Q: The target is a Roadblock/LAMTOR2 domain-containing protein from Candidatus Nitrosotalea sinensis: MSMIYDSYFGFDNLCNEIINIDNSINLVAVLNNKGRVIETKVREAIDTYYNPLKKEMFFMQCVLQTSMNKDHDDELGKITSYILEREKFTMFSFEFLSYVILVVSRSKNNTIQLKEVIIEKINKHKKIEIV

The starting binder is a nanobody: QVQLVESGGGLVQTGDSLRLSCAASGRTISSYVLGWFRQAPGKERELVAAIAPNGRGTYYADFAKGRFTISRDNAKNMLYLRMSSLKPEDTAVYYCAAFNLWDWFLSDDGEEYWGQGTQVTVSS

Predicted structure:
Amino acid sequence: MSMIYDSYFGFDNLCNEIINIDNSINLVAVLNNKGRVIETKVREAIDTYYNPLKKEMFFMQCVLQTSMNKDHDDELGKITSYILEREKFTMFSFEFLSYVILVVSRSKNNTIQLKEVIIEKINKHKKIEIV
Amino acid sequence: QVQLVESGGGLVQTGDSLRLSCAASGRTISSYVLGWFRQAPGKERELVAAIAPNGRGTYYADFAKGRFTISRDNAKNMLYLRMSSLKPEDTAVYYCAAFNLWDWFLSDDGEEYWGQGTQVTVSS
């Protein structure tokens, strides 16, 4: 079932394209409108040292962050994108149709450039879905 | 340096309710995600529920939805889990956790703290 949905929306391909933009990108995830993870890609080196419990806890942390970001939607409108840039890591969030695309990277002073390339990949996928 | 101590476990019957508490000490937990996890004999530890630092965002495992409620009281440094409609499948040791895993991808483990657990046993 999930593989069919992935092919229909192309999320597996999109996640692969995004994680391969730069070696600083460690994780790409797609969340549906209920905050559930639909598709993920984790950098192979990190996935090799993968602990299932820690991976689940990390995704939980990301889902809760997304939920906290909705606190003012009624007053200020929905967040269409945001960047949380910390000294050691950066998280990007982008709205895509009814989904949210999360990208987590190490911080390398390339945040704006990385944002622009990620947006280009997302916009290319929107055009594919229309055609 | 966070110490977590769970309480409120025990032996109950199918259909009963139970409230678990987790007291934190050593440092305030207001900046951490808090969660309840459980581990049944012979099984891996699994997430039950988690709650955002501000207390408004929550997440529940599918088996917990509609039956369990997580809450936190940052002023008292406490985490709670109200469990209702308990089933024999809920029998496990329940653990409280406080965590921040944003640094996990930088080849360091993030911050994670665990309690020693409290036993919940649900009989038929």
């Amino acid at each position: 079932m999930s593989m069919i949905y992935d092919s229909y929306f192309g999320f597996d391909n999109l996640c692969n394209e995004i994680i391969n933009i730069d070696n600083s990108i460690n994780l790409v995830a797609v969340l549906n409108n209920k905050g559930r993870v639909i598709e993920t890609k984790v950098r192979e080196a990190i996935d090799t040292y993968y602990n299932p419990l820690k991976k689940e806890m990390f995704f939980m942390q990301c889902v809760l962050q997304t939920s906290m970001n909705k606190d003012h939607d009624d007053e200020l409108g929905k967040i269409t994108s945001y960047i949380l840039e910390r000294e050691k890591f950066t998280m990007f969030s982008f709205e895509f149709l009814s989904y949210v695309i999360l990208v987590v990277s190490r911080s390398k002073n390339n945040t704006i450039q990385l944002k622009e390339v990620i947006i280009e990949k997302i916009n290319k996928h929107k055009k594919i879905e229309i055609v | 340096q966070v110490q977590l101590v769970e309480s409120g476990g025990g032996l109950v019957q199918t259909g009963d309710s139970l409230r678990l508490s987790c007291a934190a000490s050593g440092r305030t937990i207001s900046s951490y995600v808090l969660g309840w996890f459980r581990q049944a004999p012979g099984k891996e530890r699994e997430l039950v529920a988690a709650i955002a630092p501000n207390g408004r965002g929550t997440y529940y495992a599918d088996f917990a939805k509609g039956r369990f409620t997580i809450s936190r009281d940052n002023a008292k440094n406490m985490l709670y889990l109200r469990m209702s409609s308990l089933k024999p499948e809920d029998t496990a040791v329940y653990y409280c956790a406080a965590f921040n895993l944003w640094d996990w991808f930088l080849s360091d483990d993030g911050e994670e703290y665990w309690g020693q657990g409290t036993q919940v046993t649900v009989s038929s």

Where do they meet?

A: With both chains numbered sequentially, the nanobody covers a largely helical target surface around M57, F58, M60, Q61, L64 and M68. Its CDR2 reaches target D71, and CDR3 extends to strand residues F89 and M91. All structures and binding effects here are model predictions, and experiments might disagree. Substitutions are always in the binder, and the residues they contact are the target's. A variant replaces the parent sequence only if predicted to bind better.

Q: Is V33I/L101H a stronger binder than the parent sequence, or a weaker one?

A: Neither; it is predicted to bind equivalently. In CDR1, isoleucine keeps valine's contact with target L64. In CDR3, histidine loses leucine's contacts with target M57, F58 and Q61. The pose shifts and binder Y59 gains a hydrogen bond to target E56, which may compensate.

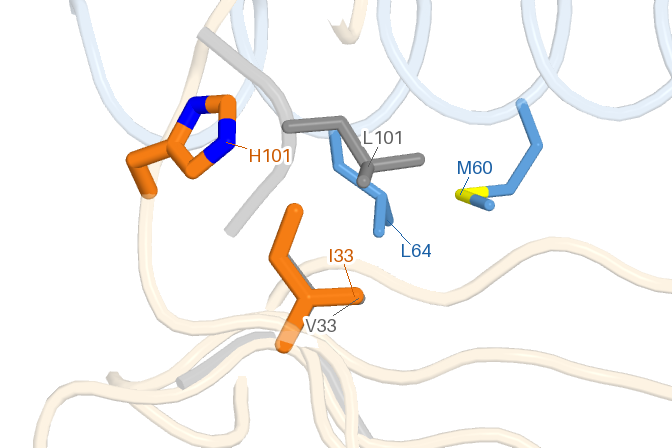
V33I/L101H near target M60 and L64, with old side chains gray, new ones orange and target residues blue. The close-ups each come from a single predicted structure, whose polar contacts are dashed; a bond that most other predictions lack is treated as absent in the text.

Q: After R56N/D103L, does the binder attach better?

A: No, about as before in the model. Asparagine gives up CDR2's salt bridge to target D71, while leucine at CDR3 position 103 gains a hydrophobic contact with target F58. The changes may offset each other.

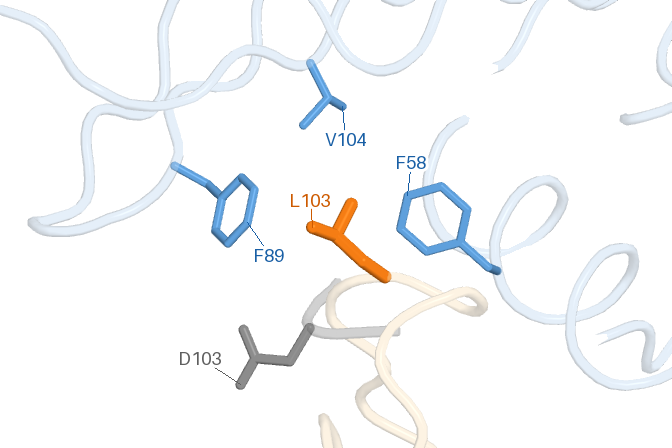
D103L with target F58, F89 and V104.

Q: Claim: N100L/W102P is a better binder. Agree or disagree?

A: Disagree; it is predicted to be about equal. Position 100 loses only a faint contact, but proline gives up tryptophan's broad fit from target F58 to M91, leaving a backbone hydrogen bond to Q61. The pose shifts, and the contacts do not clearly explain the tolerance.

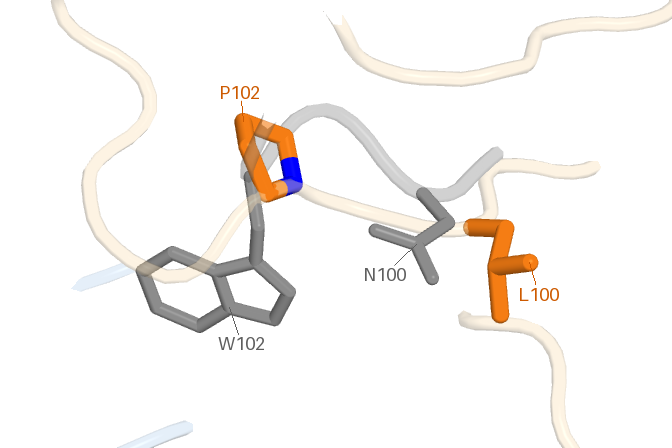
N100L/W102P, with no target residue close enough to be drawn.

Q: Does W102F/F105L make it a better binder?

A: No, it is predicted to be no different. F102 still meets target Q61, C62, Q65 and M91, but not F58 or F89. L105 keeps target F58 and trades N26, L27 and V104 for Y50. Smaller hydrophobic side chains seem acceptable here.

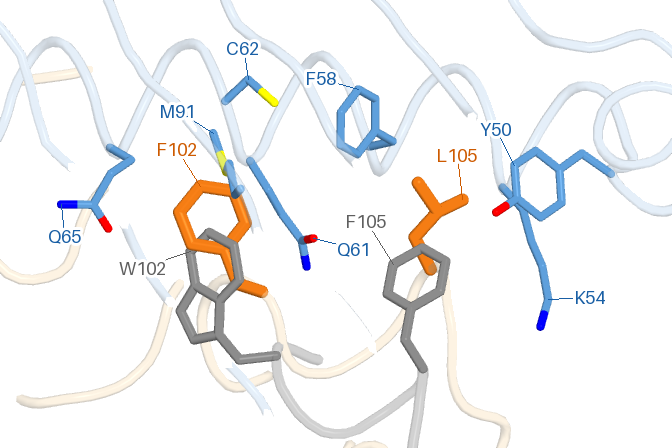
W102F/F105L among target Y50, F58, Q61, C62, Q65 and M91.

Q: Which describes Y59F/F99M, stronger or weaker?

A: Weaker, by prediction. In CDR2, F59 retains tyrosine's contacts with target M60 and V63. In CDR3, M99 keeps target M57 and adds M60. Binder L101 and W102 both lose target F58, so a flexible methionine may support the loop less well than a ring, though the missing tyrosine hydroxyl could also matter.

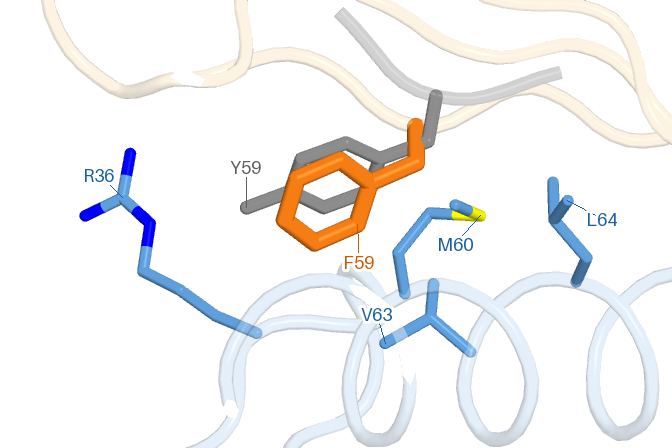
Y59F with target R36, M60, V63 and L64.

Q: Does the binder attach better after A52V/Y59A?

A: No, it is predicted to attach far less well, and no reliable pose emerges. In the parent, CDR2's A52 touches target M68 and Y59 covers M60 and V63. Branched valine may crowd the first spot, while alanine may leave the second exposed.

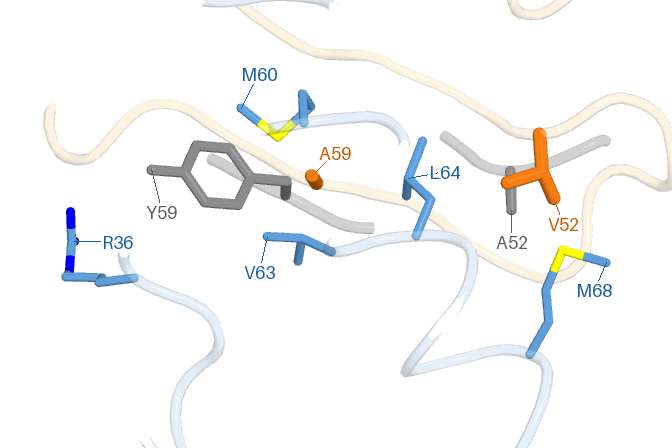
A52V/Y59A with target M60, V63, L64 and M68.

Q: Claim: A52Q/L101Q binds better. Agree?

A: Disagree; predicted binding is far worse. Q52 keeps target M68 and hydrogen-bonds to the backbone of L64, while Q101 loses M57 and F58. The pose shifts and binder W102 loses contacts too. Since L101H loses those same partners in a tolerated variant, suspicion falls more on enlarging position 52.

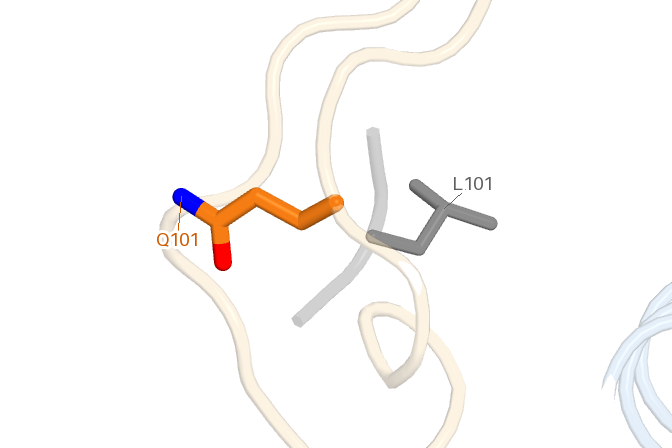
L101Q, with no target residue near enough to appear.

Q: Does G57A/F99W improve the binder?

A: Yes, it is predicted to, and it becomes the parent sequence. In CDR2, alanine rests against target S67, which glycine only grazes. W99 keeps target M57, adds M60 and hydrogen-bonds to the M57 backbone, something phenylalanine's ring cannot do. Binder N100 also gains a hydrogen bond to target Q61. Either substitution, or both, may be responsible.

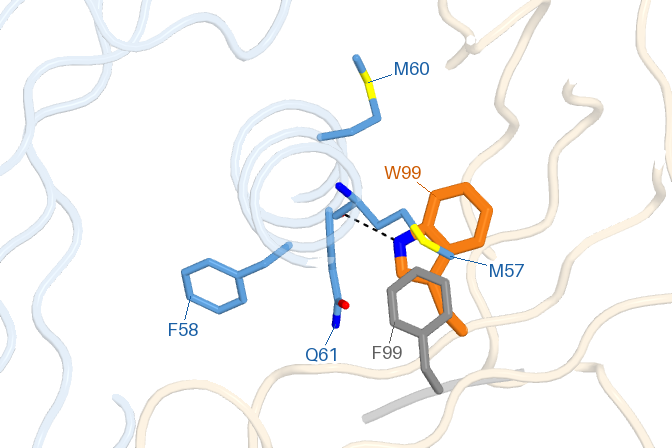
F99W with target M57, F58, M60 and Q61.

Q: Is A50K/W104N stronger or weaker than this parent?

A: Far weaker in the prediction, with no dependable pose. The parent's A50, in CDR2, sits against target M60, an awkward place for a long, charged lysine. Asparagine also removes a CDR3 ring that contacts target T48, Y49, K54, K55 and F58. The two effects cannot be separated here.

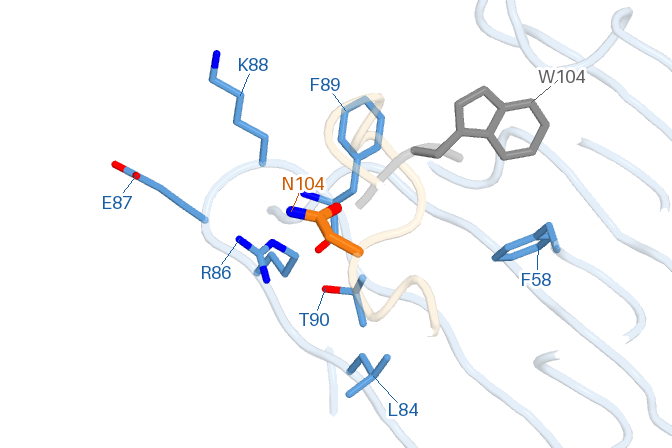
W104N laid onto the earlier pose, near target F58, L84, R86 and F89.

Q: After D103E/L106V, is attachment better?

A: No, the model has it about as before. Position 103 exchanges a marginal contact with target R86 for one with K88. At CDR3 position 106, valine keeps target F89 and adds R106. Both substitutions preserve their chemical character.

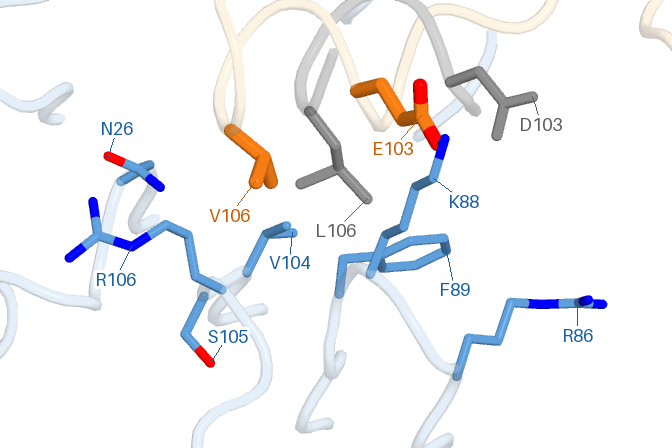
D103E/L106V with target R86, K88, F89 and R106.

Q: Claim: L101W/W104D is the better binder. Agree or disagree?

A: Disagree; it is expected to bind worse. W101 leaves target K54, M57 and F58 for L64, Q65 and M68, and D104 only brushes K54. The pose shifts and binder W99 loses its hydrogen bond. The bulk at 101 may displace the loop, though the new charge could contribute.

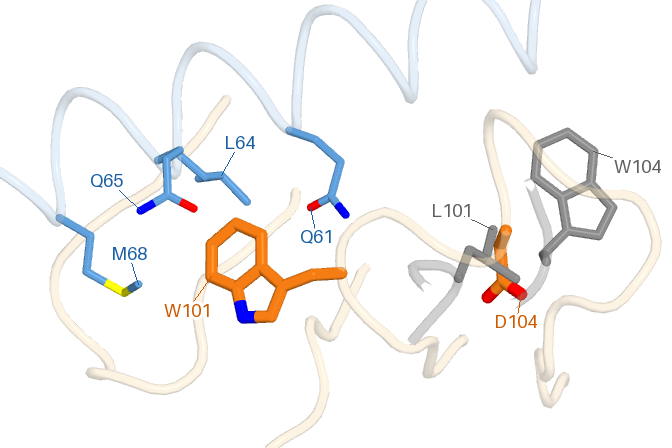
L101W/W104D with target Q61, L64, Q65 and M68.

Q: Does A50G/N54K make a better binder?

A: No, a worse one by prediction. Glycine removes the methyl group lying against target M60. Lysine at CDR2 position 54 loses asparagine's hydrogen bond to target D71 and most contact with M68, and forms no salt bridge despite its charge. Both plausibly loosen CDR2.

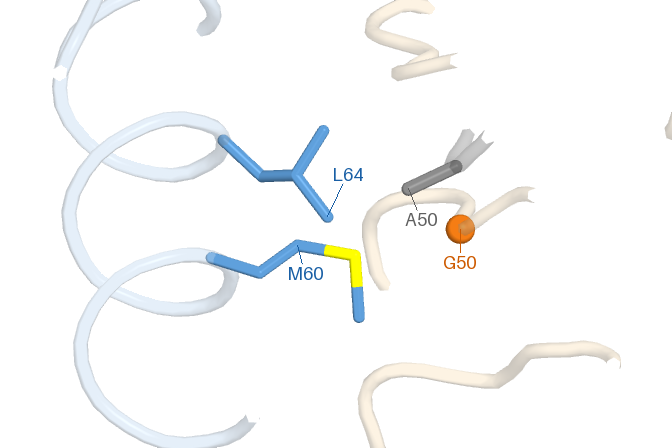
A50G beside target M60 and L64.

Q: Stronger or weaker with A52I/D103W?

A: Far weaker, the model says. W103 gains contact with target R86, F89 and V104, and I52 meets L64 and M68 as alanine does. But binder A50, P53 and A57 all lose contacts, suggesting that isoleucine wedges CDR2 away from the helix.

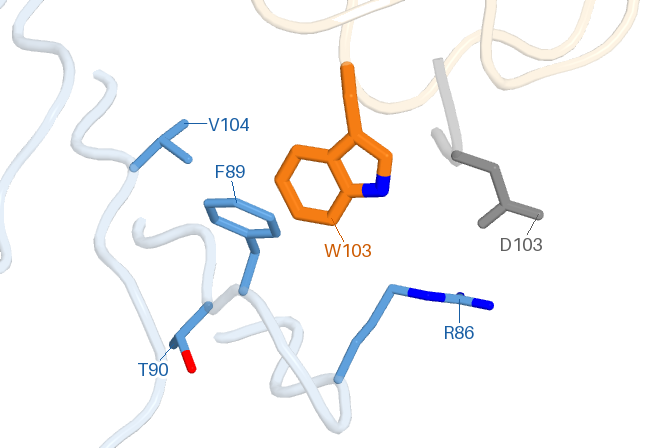
D103W with target R86, F89, T90 and V104.

Q: Does the binder attach better after W102F/W104G?

A: Yes, it is predicted to attach better, and this becomes the parent sequence. F102 keeps target F58, Q61, C62, Q65 and M91 and also reaches Y82 and L84. Glycine gives up nearly all of W104's contacts, but binder D103 gains a backbone hydrogen bond to target R86, and binder F105 reaches target T90 and M91. Glycine's flexibility may let CDR3 settle against the strands. W102F brings no predicted gain alongside F105L, so its context probably matters.

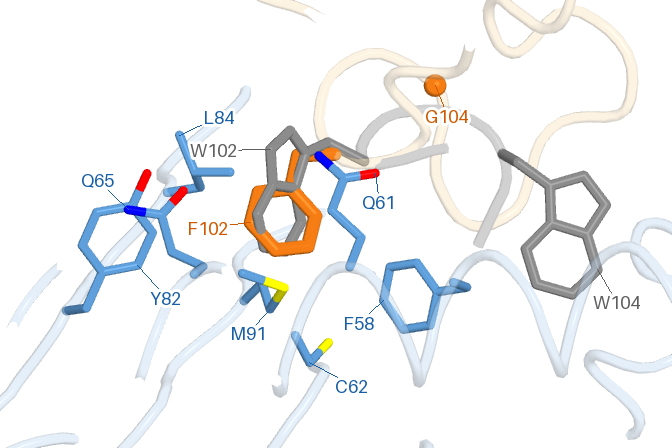
W102F/W104G with target F58, Q61, C62, Q65, Y82, L84 and M91.

Q: Claim: V33K/T58K binds better than this parent. Agree?

A: Disagree; it is predicted to bind far worse. K33 keeps target Q61 and adds L64, while CDR2 position 58 stays marginal. Binder N100 loses its hydrogen bond to target Q61. Placing a charge against a hydrophobic leucine is a plausible cost.

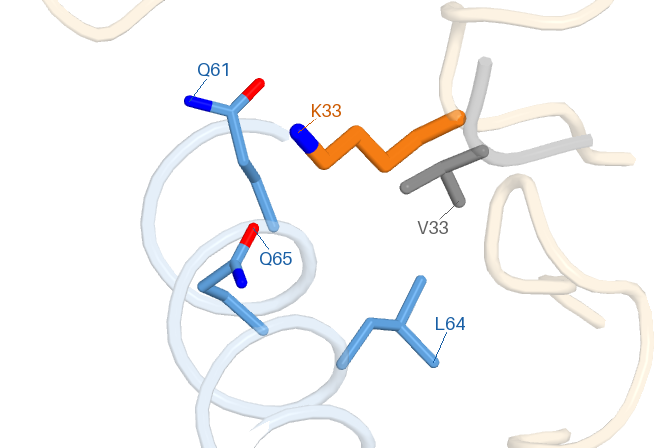
V33K with target Q61, L64 and Q65.

Q: Does R56G/D103E make it a better binder?

A: No, predicted binding is worse. Glycine loses the salt bridge to target D71, and binder N54 loses its hydrogen bond there too. E103 keeps the parent's salt bridge to target R86 but not the backbone hydrogen bond. Earlier variants tolerate R56N and D103E, so the cause may be glycine loosening CDR2, or this parent's closer fit at R86.

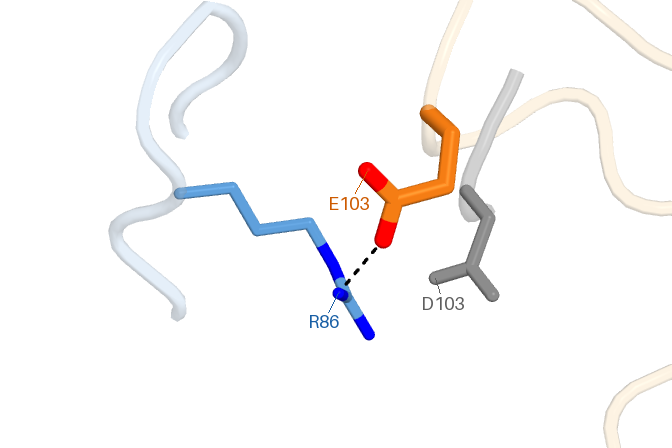
D103E with target R86.

Q: Which is V33Y/A52L, stronger or weaker?

A: Far weaker, as modelled. Y33 keeps target Q61, adds L64 and hydrogen-bonds to Q65. L52 presses on L64 and M68, which alanine only skims. Yet binder P53 and N54 lose target M68, and N54 loses D71. Added bulk again seems to push CDR2 off its partners.

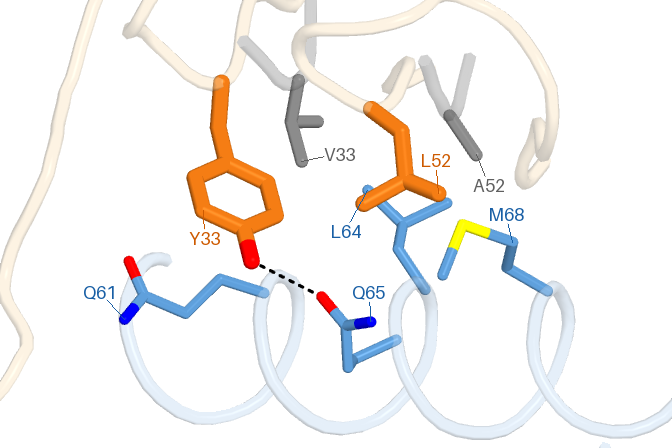
V33Y/A52L with target Q61, L64, Q65 and M68.

Q: Which design is best overall?

A: The one carrying G57A/F99W/W102F/W104G, predicted to bind far better than the start, with moderate confidence in its interface: QVQLVESGGGLVQTGDSLRLSCAASGRTISSYVLGWFRQAPGKERELVAAIAPNGRATYYADFAKGRFTISRDNAKNMLYLRMSSLKPEDTAVYYCAAWNLFDGFLSDDGEEYWGQGTQVTVSS

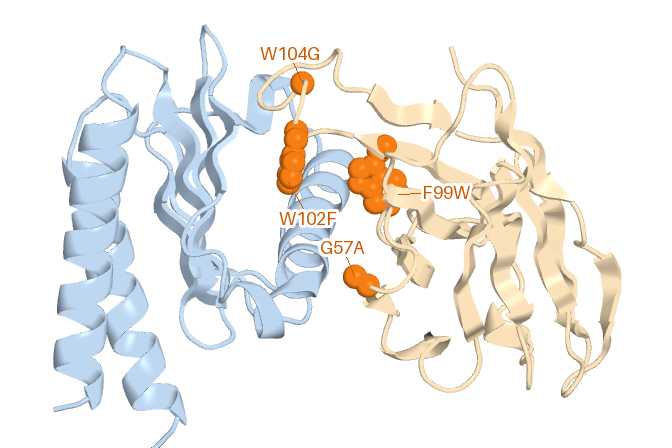
The final complex, with the target pale blue, the binder pale orange and side chains that differ from the start as orange spheres.

Q: What does this target want from a binder?

A: The predictions favor hydrophobic cover over its helical face. Binder F37, L47, W99, L101 and W114 cover target M57 and M60, with W99 also donating a hydrogen bond. Aromatic F102 and F105 span target F58 and the strands around M91, and seem to suit a flexible glycine at binder 104. Polar contacts complete the fit: binder N100 with target Q61, N54 and R56 with D71, and D103 with R86.

Near target M60, L64 and S67, the predictions favor small side chains: alanine at binder 50, 52 and 57, and valine at 33, with tyrosine retained at 59. They disfavor lysine at 33 or 50, stripping side chains from CDR2, and above all enlarging 52, which accompanies a large predicted loss every time. Substitutions always come in pairs here, so these individual preferences remain inferences.